# Reading the interface between an antibody Fv and the NURF301 bromodomain

The starting design is an antibody Fv that sits across the loops and adjoining helices of the bromodomain of NURF301, a nucleosome-remodeling factor subunit from Drosophila melanogaster. All structures and binding outcomes here are computed predictions, not measurements.

Target: KLTSNDVEELKNLIKQMQLHKSAWPFMEPVDPKEAPDYYKVIKEPMDLKRMEIKLESNTYTKLSEFIGDMTKIFDNCRYYNPKESSFYKCAEALESYFVQKIKNF

Starting design: VH: QVQLVQSGAEVKKPGASVKVSCKASGYTSTRYLINWMRQAPGQGLEWMGWISVEYGPTTYADKFQGRVTFTLDTSISTAYMELSRLRSDDTAVYYCARQLLYRYALDYWGQGTLVTVSS VL: DVVMTQSPLSLPVTLGQPASISCRSSQSLLGITGGNYLHWYLQKPGQSPQLLIYLVSNRFSGVPDRFSGSGSGTDFTLKISRVEAEDVGVYYCMQSVSEPYTFGQGTKLEIK

A model of the two together, with the target as the first chain:
Amino acid sequence: KLTSNDVEELKNLIKQMQLHKSAWPFMEPVDPKEAPDYYKVIKEPMDLKRMEIKLESNTYTKLSEFIGDMTKIFDNCRYYNPKESSFYKCAEALESYFVQKIKNF
Amino acid sequence: QVQLVQSGAEVKKPGASVKVSCKASGYTSTRYLINWMRQAPGQGLEWMGWISVEYGPTTYADKFQGRVTFTLDTSISTAYMELSRLRSDDTAVYYCARQLLYRYALDYWGQGTLVTVSS
Amino acid sequence: DVVMTQSPLSLPVTLGQPASISCRSSQSLLGITGGNYLHWYLQKPGQSPQLLIYLVSNRFSGVPDRFSGSGSGTDFTLKISRVEAEDVGVYYCMQSVSEPYTFGQGTKLEIK
């Protein structure tokens, strides 16, 4: 379903996402020592580093799987963090950016 | 043990700027925010904003937007708060404090830096 | 901004007796996961603030068990079961549910 050109374009998109000013909360997995209850309430953790690794190992076979993982990042953040927090606002901004980038894919 | 050590007291004239440093030690992770607060003499605590130590993003309370800038020197584990166009009512003790990214509490505080603004 | 209101503002207490401090917020501090983003600090005379209780009821490292916190939503209480001389200072509640983070006015605890 995904061609090798598609995968390269998605790798570029991940790089663009990582450079976005609102990406900083999502760059790496949440550290259990920093948020002890996070993994008790978030059943499907995801972050940009893990997505990059999955792209590089050809784990994504179709675009819907990639979009699903990206959506997990934003949904997990909005679930765990208060609506008025900077982390929640980062998810809103980065998701808007992602939607703009992915609609022309 | 986590320590936040701030720079020494400052005396400034109205219209000047002040830059307060906050050096972190006893803690190897960079995944935290440095929050800045101030406390005018005999008064309570006022939050000024924070800076993400590892990634650099900042948030400023609206009251200070345009006058305050937070910066980092990660090579020496030091955060800075610069407040410009000082007025006499900026006289206060300024504090830095650590917030782990998702803990939302200010667990360790610096010793405070008195900034006095007088003509 | 979320307004935090403490009472009383002045709290003279006889040594060894209990003390109670109230904190009320202008809006709910309850997060989706059931956490309340309310914290308590003590500023002893001449010192910087120190964290006592985070997320309503969790004692920070080294805080004696005579300190306890309770409450939910908009109403929160800090209790000291038996006041000791070292407990003198100004107590602040703080919310971090939304930015700007805001503090109560402070409650000055003194031994009478």

Numbering is sequential along each chain rather than following an antibody scheme.

CDR-H2 gathers heavy-chain Trp50, Ser52, Tyr55 and Pro57 around target Trp24. In CDR-H3, heavy-chain Tyr102 lies among target Val30, Tyr80, Asn81 and Phe87, while heavy-chain Leu101 and Tyr104 also lean on that phenylalanine. The light chain covers target Tyr79, Pro82, Glu84 and Ser86. Each step is compared with the best design so far, which I call the working design.

## Heavy-chain Y55E/R103S

The Y55E/R103S variant is predicted to leave the Fv less able to bind. Beforehand, heavy-chain Tyr55 rests on target Trp24 and Met27, and heavy-chain Arg103 on target Glu34. The variant cannot be placed reliably, so its contacts are unknown. Losing an aromatic ring and becoming more negative near an acidic surface could both hurt, but I cannot separate the edits.

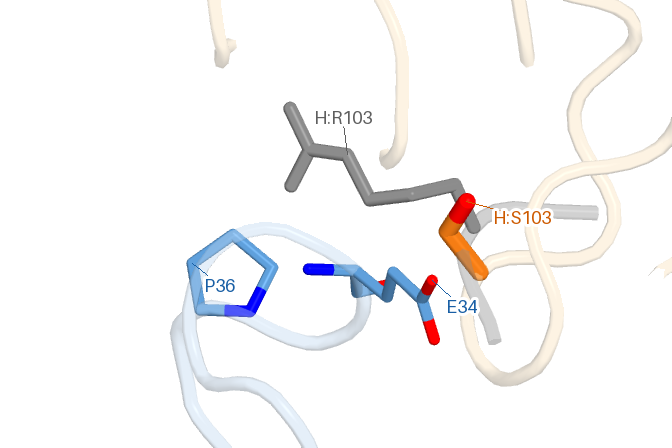
Heavy-chain R103S near target Glu34 and Pro36, with the old side chain gray, the new one orange and target residues blue. Each close-up shows one of several predicted models, with close polar atoms joined by dashes; a bond that most other predictions lack is treated as absent in the text.

## Light-chain S98Y

Under S98Y, predicted affinity goes down. Light-chain Ser98 sits against target Glu84, and the tyrosine variant yields no trustworthy arrangement of the complex. A large ring may not fit there, though that is a guess. The starting design stays.

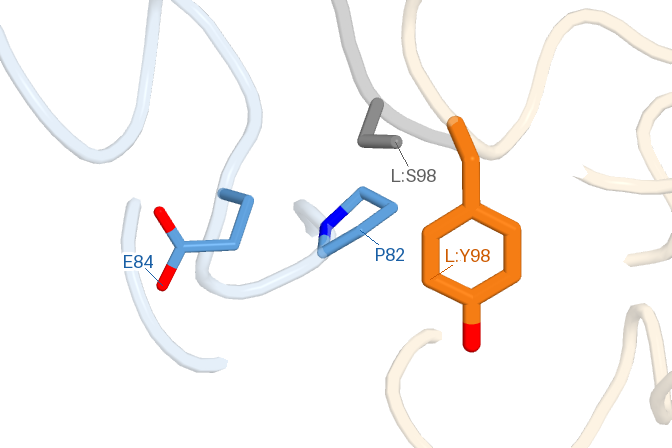
Light-chain S98Y with target Pro82 and Glu84.

## Light-chain V97Y

V97Y renders the Fv a stronger predicted binder. Light-chain Val97 touches target Pro82; tyrosine keeps that contact and extends to target Glu84. Aromatic rings pack well against proline, and the broader coverage of this loop probably explains the gain. This becomes the working design.

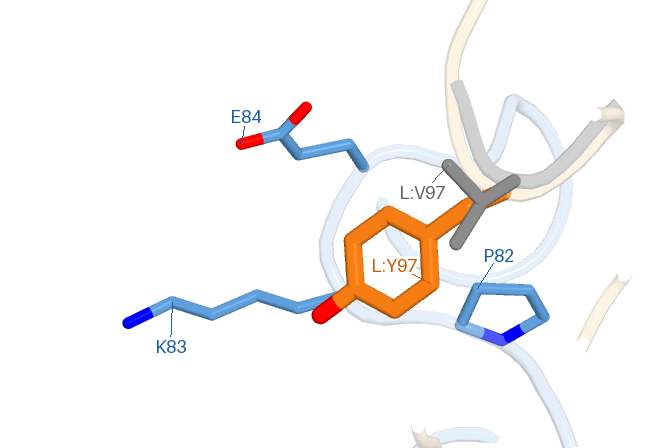
Light-chain V97Y with target Pro82, Lys83 and Glu84.

## Light-chain G35R

I'd call G35R a big winner for predicted binding. Light-chain Gly35 makes no lasting contact, whereas arginine forms a salt bridge with target Asp37 and both hydrogen-bonds to and lies against target Tyr80. Heavy-chain Arg103 also gains a hydrogen bond to the backbone of target Lys33. The likely benefit is a side chain that reaches polar partners glycine cannot. The edit is carried forward.

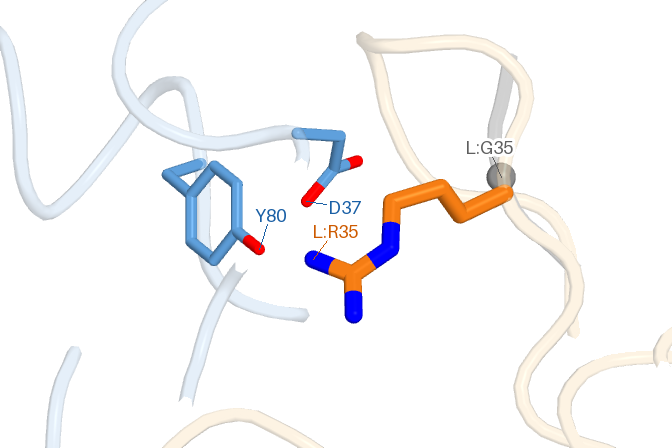
Light-chain G35R with target Asp37 and Tyr80.

## Heavy-chain L100Y/light-chain S96T

Predicted affinity for the L100Y/S96T variant goes down. Heavy-chain position 100 meets target Glu34 with either side chain, and light-chain position 96 only grazes target Pro82 either way. Heavy-chain Leu101 picks up target Trp24, but heavy-chain Tyr102 and Arg103 lose target Ala35 and Pro36, respectively. That suggests CDR-H3 shifts, although neither edit is isolated. Both are dropped.

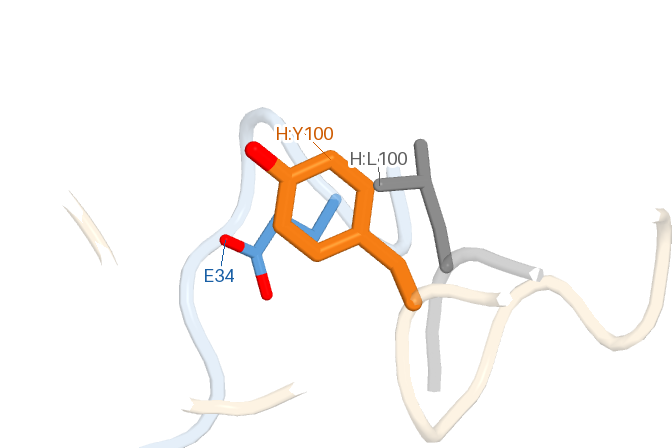
Heavy-chain L100Y with target Glu34.

## Heavy-chain W50Y

Relative to the working design, W50Y strongly disfavors the modelled complex. Heavy-chain Trp50 packs against target Trp24 and Ser86. Tyrosine hydrogen-bonds to the serine but no longer meets the tryptophan, and extra contact between light-chain Glu99 and target Ser86 does not compensate. I infer that the broad indole supplies packing that a smaller ring cannot.

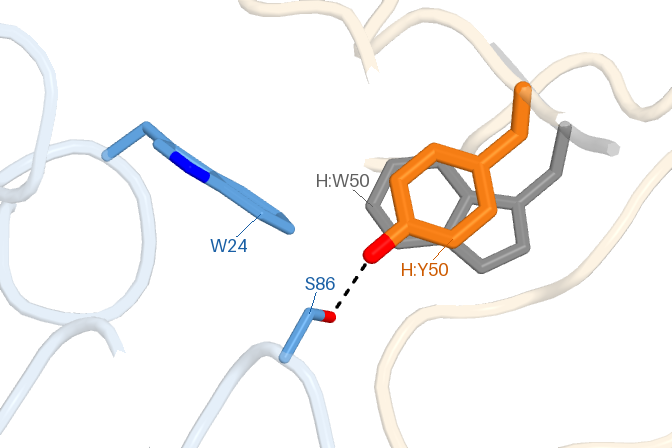
Heavy-chain W50Y with target Trp24 and Ser86.

## Light-chain Y37F

The Y37F variant is expected to leave the Fv about as able to bind. Without its hydroxyl, light-chain residue 37 loses a hydrogen bond to the backbone of target Tyr80 but still rests on target Pro82. Light-chain Arg35 gains a bond to that same backbone, which may cover the loss. The working design keeps tyrosine.

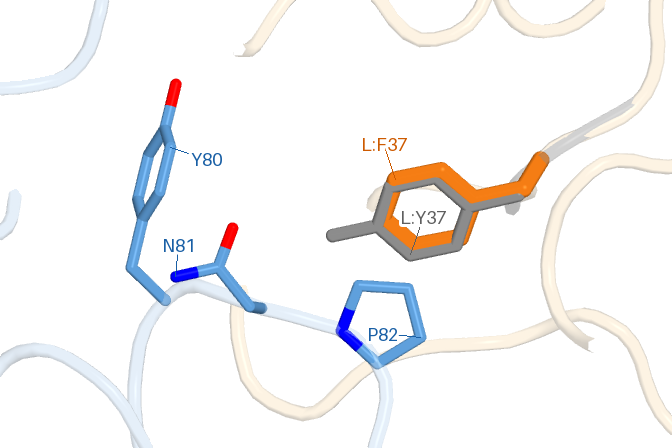
Light-chain Y37F with target Tyr80, Asn81 and Pro82.

## Heavy-chain L100N

Under L100N, computed affinity falls. Heavy-chain Leu100 lies against target Glu34, whereas asparagine hydrogen-bonds to its backbone. Meanwhile heavy-chain Arg31 loses its salt bridge to that glutamate, and heavy-chain Tyr102 loses its bond to the target Pro25 backbone and its packing with target Asn81. The new polar contact seems to come at the expense of the surrounding fit, so leucine stays.

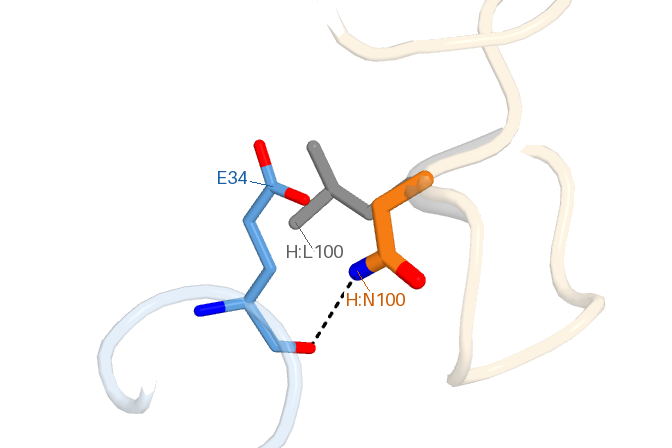
Heavy-chain L100N with target Glu34.

## Light-chain E99D

E99D renders the Fv neither much stronger nor much weaker in predicted binding. Light-chain Asp99 hydrogen-bonds to target Ser86 as glutamate does, and heavy-chain Thr59 gains a bond to the same serine. Either length of acid apparently reaches. The edit is not kept.

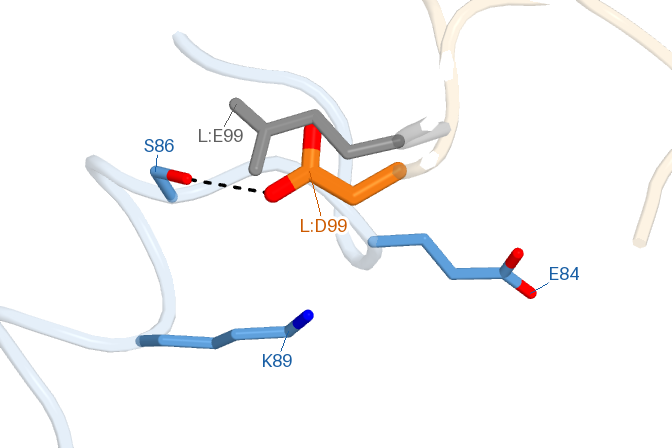
Light-chain E99D with target Glu84, Ser86 and Lys89.

## Heavy-chain R31K

I'd call R31K neutral for predicted binding. Heavy-chain Arg31 forms salt bridges with target Glu28 and Glu34. Lysine keeps the former and only packs against the latter, suggesting that the bridge to target Glu34 is dispensable. Arginine remains.

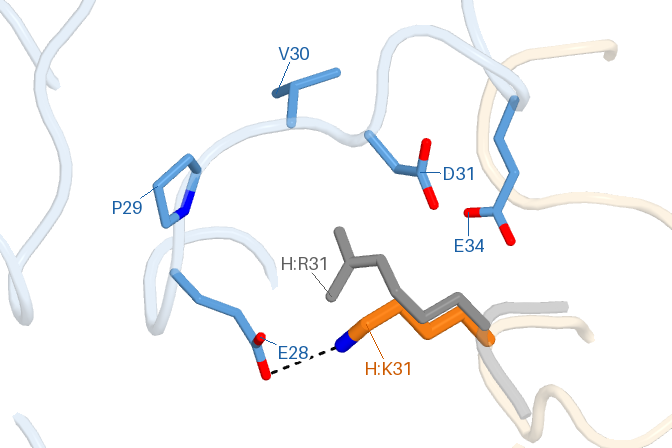
Heavy-chain R31K with target Glu28, Glu34 and nearby residues.

## Light-chain I32V/S98N

Predicted affinity for the I32V/S98N variant drops. Light-chain Val32 still touches target Tyr79. Light-chain Asn98 stays against target Glu84 but lacks serine's hydrogen bond, and light-chain Gln27 loses its bond to that glutamate too. Farther off, heavy-chain Leu100 lets go of target Glu34 and heavy-chain Tyr102 of the target Pro25 backbone, while heavy-chain Thr59 gains a bond to target Ser86. I suspect the disruption around target Glu84, though this pair alone cannot settle it. Neither edit is kept.

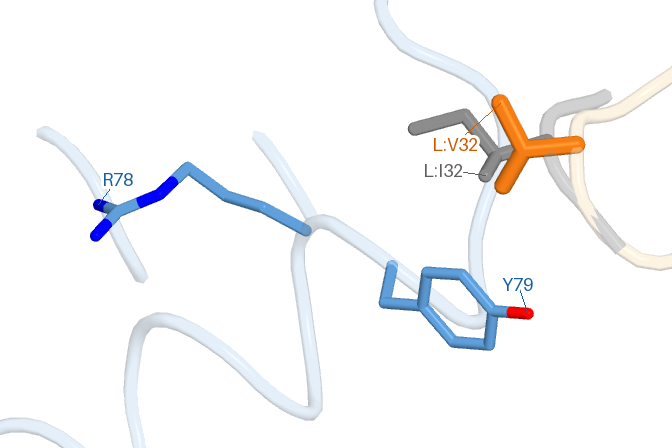
Light-chain I32V with target Arg78 and Tyr79.

## Heavy-chain S52E/E54K

Relative to the working design, S52E/E54K is predicted to favor complex formation. Heavy-chain Glu54 holds a negative charge close to target Glu28, and lysine turns that repulsion into a salt bridge. Heavy-chain position 52 contacts target Trp24 before and after.

The neighbors adjust as well. Heavy-chain Tyr55 gains a hydrogen bond to target Glu28, and heavy-chain Arg31 bonds to the target Trp24 backbone while giving up its bridge to target Glu34. Heavy-chain Leu33 leaves target Trp24, and heavy-chain Tyr102 loses its bond to target Pro25. Charge reversal is the natural explanation, but the gain belongs to the pair, and both edits are carried forward.

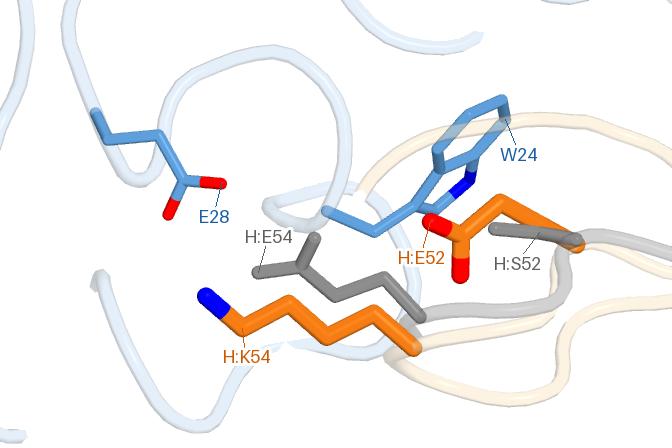
Heavy-chain S52E/E54K with target Trp24 and Glu28.

## Heavy-chain E52T/light-chain R35S

The E52T/R35S variant is predicted to leave the Fv far less able to bind. Heavy-chain Thr52 still meets target Trp24, but light-chain Ser35 keeps none of arginine's hold on target Asp37 and Tyr80. Light-chain Thr33 also leaves that tyrosine, and heavy-chain Arg31 and Arg103 lose bonds to the target backbone. New heavy-chain contacts with target Trp24 and Glu34 do not make up for it. Serine is probably too short, though the threonine may contribute. Both edits are dropped.

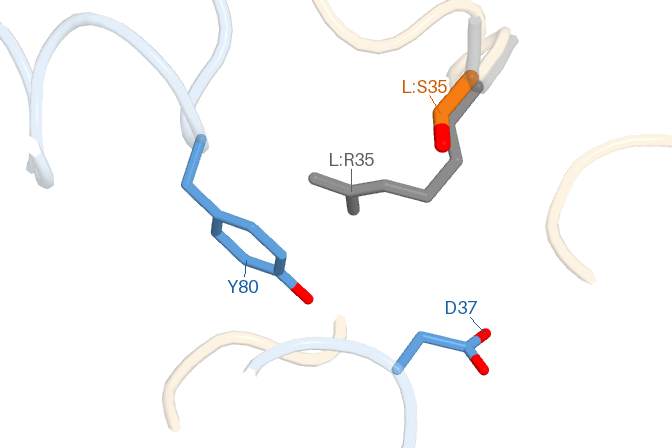
Light-chain R35S with target Asp37 and Tyr80.

## Light-chain I32V

Under I32V alone, predicted affinity holds steady. Light-chain Val32 keeps isoleucine's contact with target Tyr79; elsewhere, light-chain Thr33 loses target Tyr80 and heavy-chain Tyr55 settles against target Glu28. This points to S98N as the liability in the earlier pair, although the working design has changed since then. Isoleucine stays.

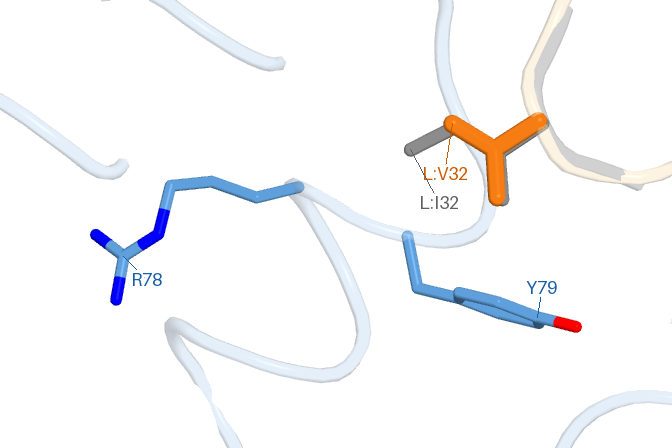
Light-chain I32V beside target Arg78 and Tyr79.

## Light-chain R35N

R35N renders the Fv about equally potent in modelled binding. Light-chain Asn35 replaces the salt bridge to target Asp37 with a hydrogen bond and gives up target Tyr80. Heavy-chain Arg103 loses its bond to target Lys33, while the heavy-chain Arg31 backbone gains one to target Glu34. A polar link to the aspartate therefore seems to matter more than positive charge itself. The working design retains arginine.

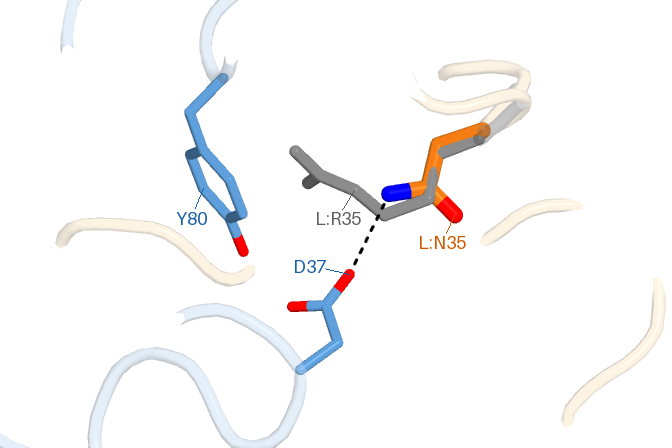
Light-chain R35N with target Asp37 and Tyr80.

## Heavy-chain Y102F/light-chain R35I

I'd call Y102F/R35I a loser for predicted binding. Heavy-chain Phe102 keeps most of tyrosine's packing, losing target Ala35 and adding a hydrogen bond from its backbone to target Tyr80. Light-chain Ile35 touches that tyrosine but cannot bond to target Asp37. Heavy-chain Arg103 and light-chain Thr33 also lose target Lys33 and Tyr80, respectively. The result fits a need to engage the aspartate, but a cost from Y102F cannot be excluded. Neither edit is kept.

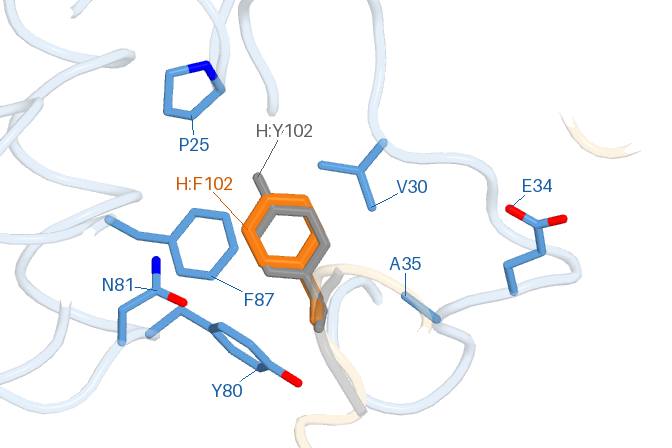
Heavy-chain Y102F among target residues including Val30, Ala35, Tyr80, Asn81 and Phe87.

## Heavy-chain R103H

Predicted affinity for the R103H variant stays about the same. Heavy-chain Arg103 bonds to the target Lys33 backbone and rests on target Pro36; histidine bonds to the target Glu34 backbone instead. One backbone partner apparently substitutes for another, and the working design is unchanged.

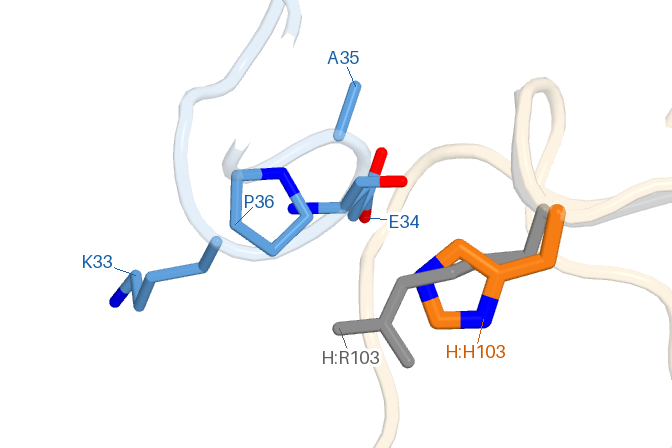
Heavy-chain R103H with target Lys33, Glu34, Ala35 and Pro36.

## Heavy-chain S29R

Relative to the working design, S29R leaves predicted complex formation essentially unaffected. Heavy-chain Ser29 has no consistent target contact, and arginine brings a positive charge near target Lys33. The heavy-chain Arg31 backbone gains a hydrogen bond to target Glu34. These effects may cancel, or both may be small. Serine stays.

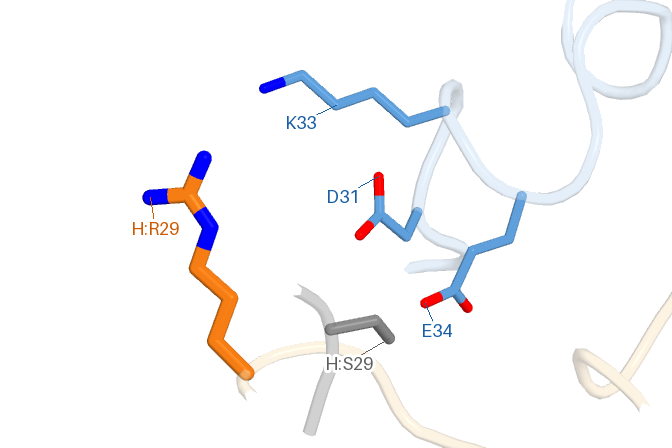
Heavy-chain S29R with target Asp31, Lys33 and Glu34.

## The resulting design and what the target wants

The best design combines heavy-chain S52E/E54K with light-chain G35R/V97Y. Its predicted binding is far better than that of the starting design, and its interface is modelled with confidence.

Final design: VH: QVQLVQSGAEVKKPGASVKVSCKASGYTSTRYLINWMRQAPGQGLEWMGWIEVKYGPTTYADKFQGRVTFTLDTSISTAYMELSRLRSDDTAVYYCARQLLYRYALDYWGQGTLVTVSS VL: DVVMTQSPLSLPVTLGQPASISCRSSQSLLGITGRNYLHWYLQKPGQSPQLLIYLVSNRFSGVPDRFSGSGSGTDFTLKISRVEAEDVGVYYCMQSYSEPYTFGQGTKLEIK

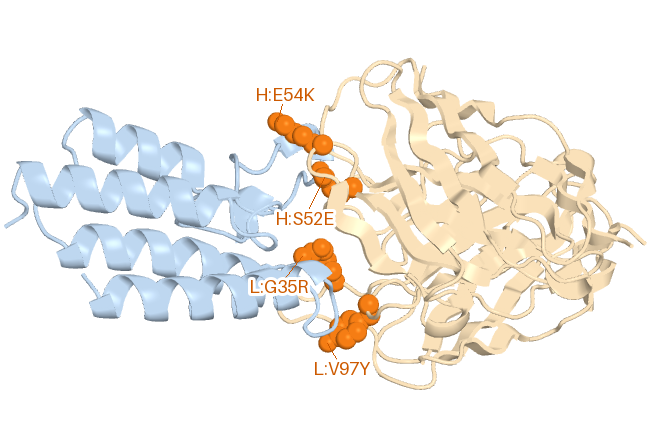
The whole final complex, with the target pale blue, the binder pale orange and side chains that differ from the start as orange spheres.

The predictions favor an aromatic core with polar partners for the target's acids around it. Heavy-chain position 50 prefers tryptophan against target Trp24. Heavy-chain Leu101, Tyr102 and Tyr104 cover target Phe87, though none is tested alone. Target Pro82 suits rings, with tyrosine at light-chain 97 and either tyrosine or phenylalanine at light-chain 37.

Around that core, the predictions favor a hydrogen-bond donor at light-chain 35 that reaches target Asp37, either arginine or asparagine. Target Glu28 is best met by positive side chains: arginine or lysine at heavy-chain 31, and lysine at heavy-chain 54, tested together with heavy-chain Glu52. Serine at light-chain 98 and leucine at heavy-chain 100 are worth keeping, while light-chain 32 and 99 tolerate conservative changes and heavy-chain 103 accepts histidine.

The predictions argue against a smaller ring at heavy-chain 50, a larger side chain at light-chain 98, an acid facing target Glu28, and a light-chain residue 35 that cannot bond to target Asp37. They also caution against trading established packing for a new hydrogen bond at heavy-chain 50 or 100.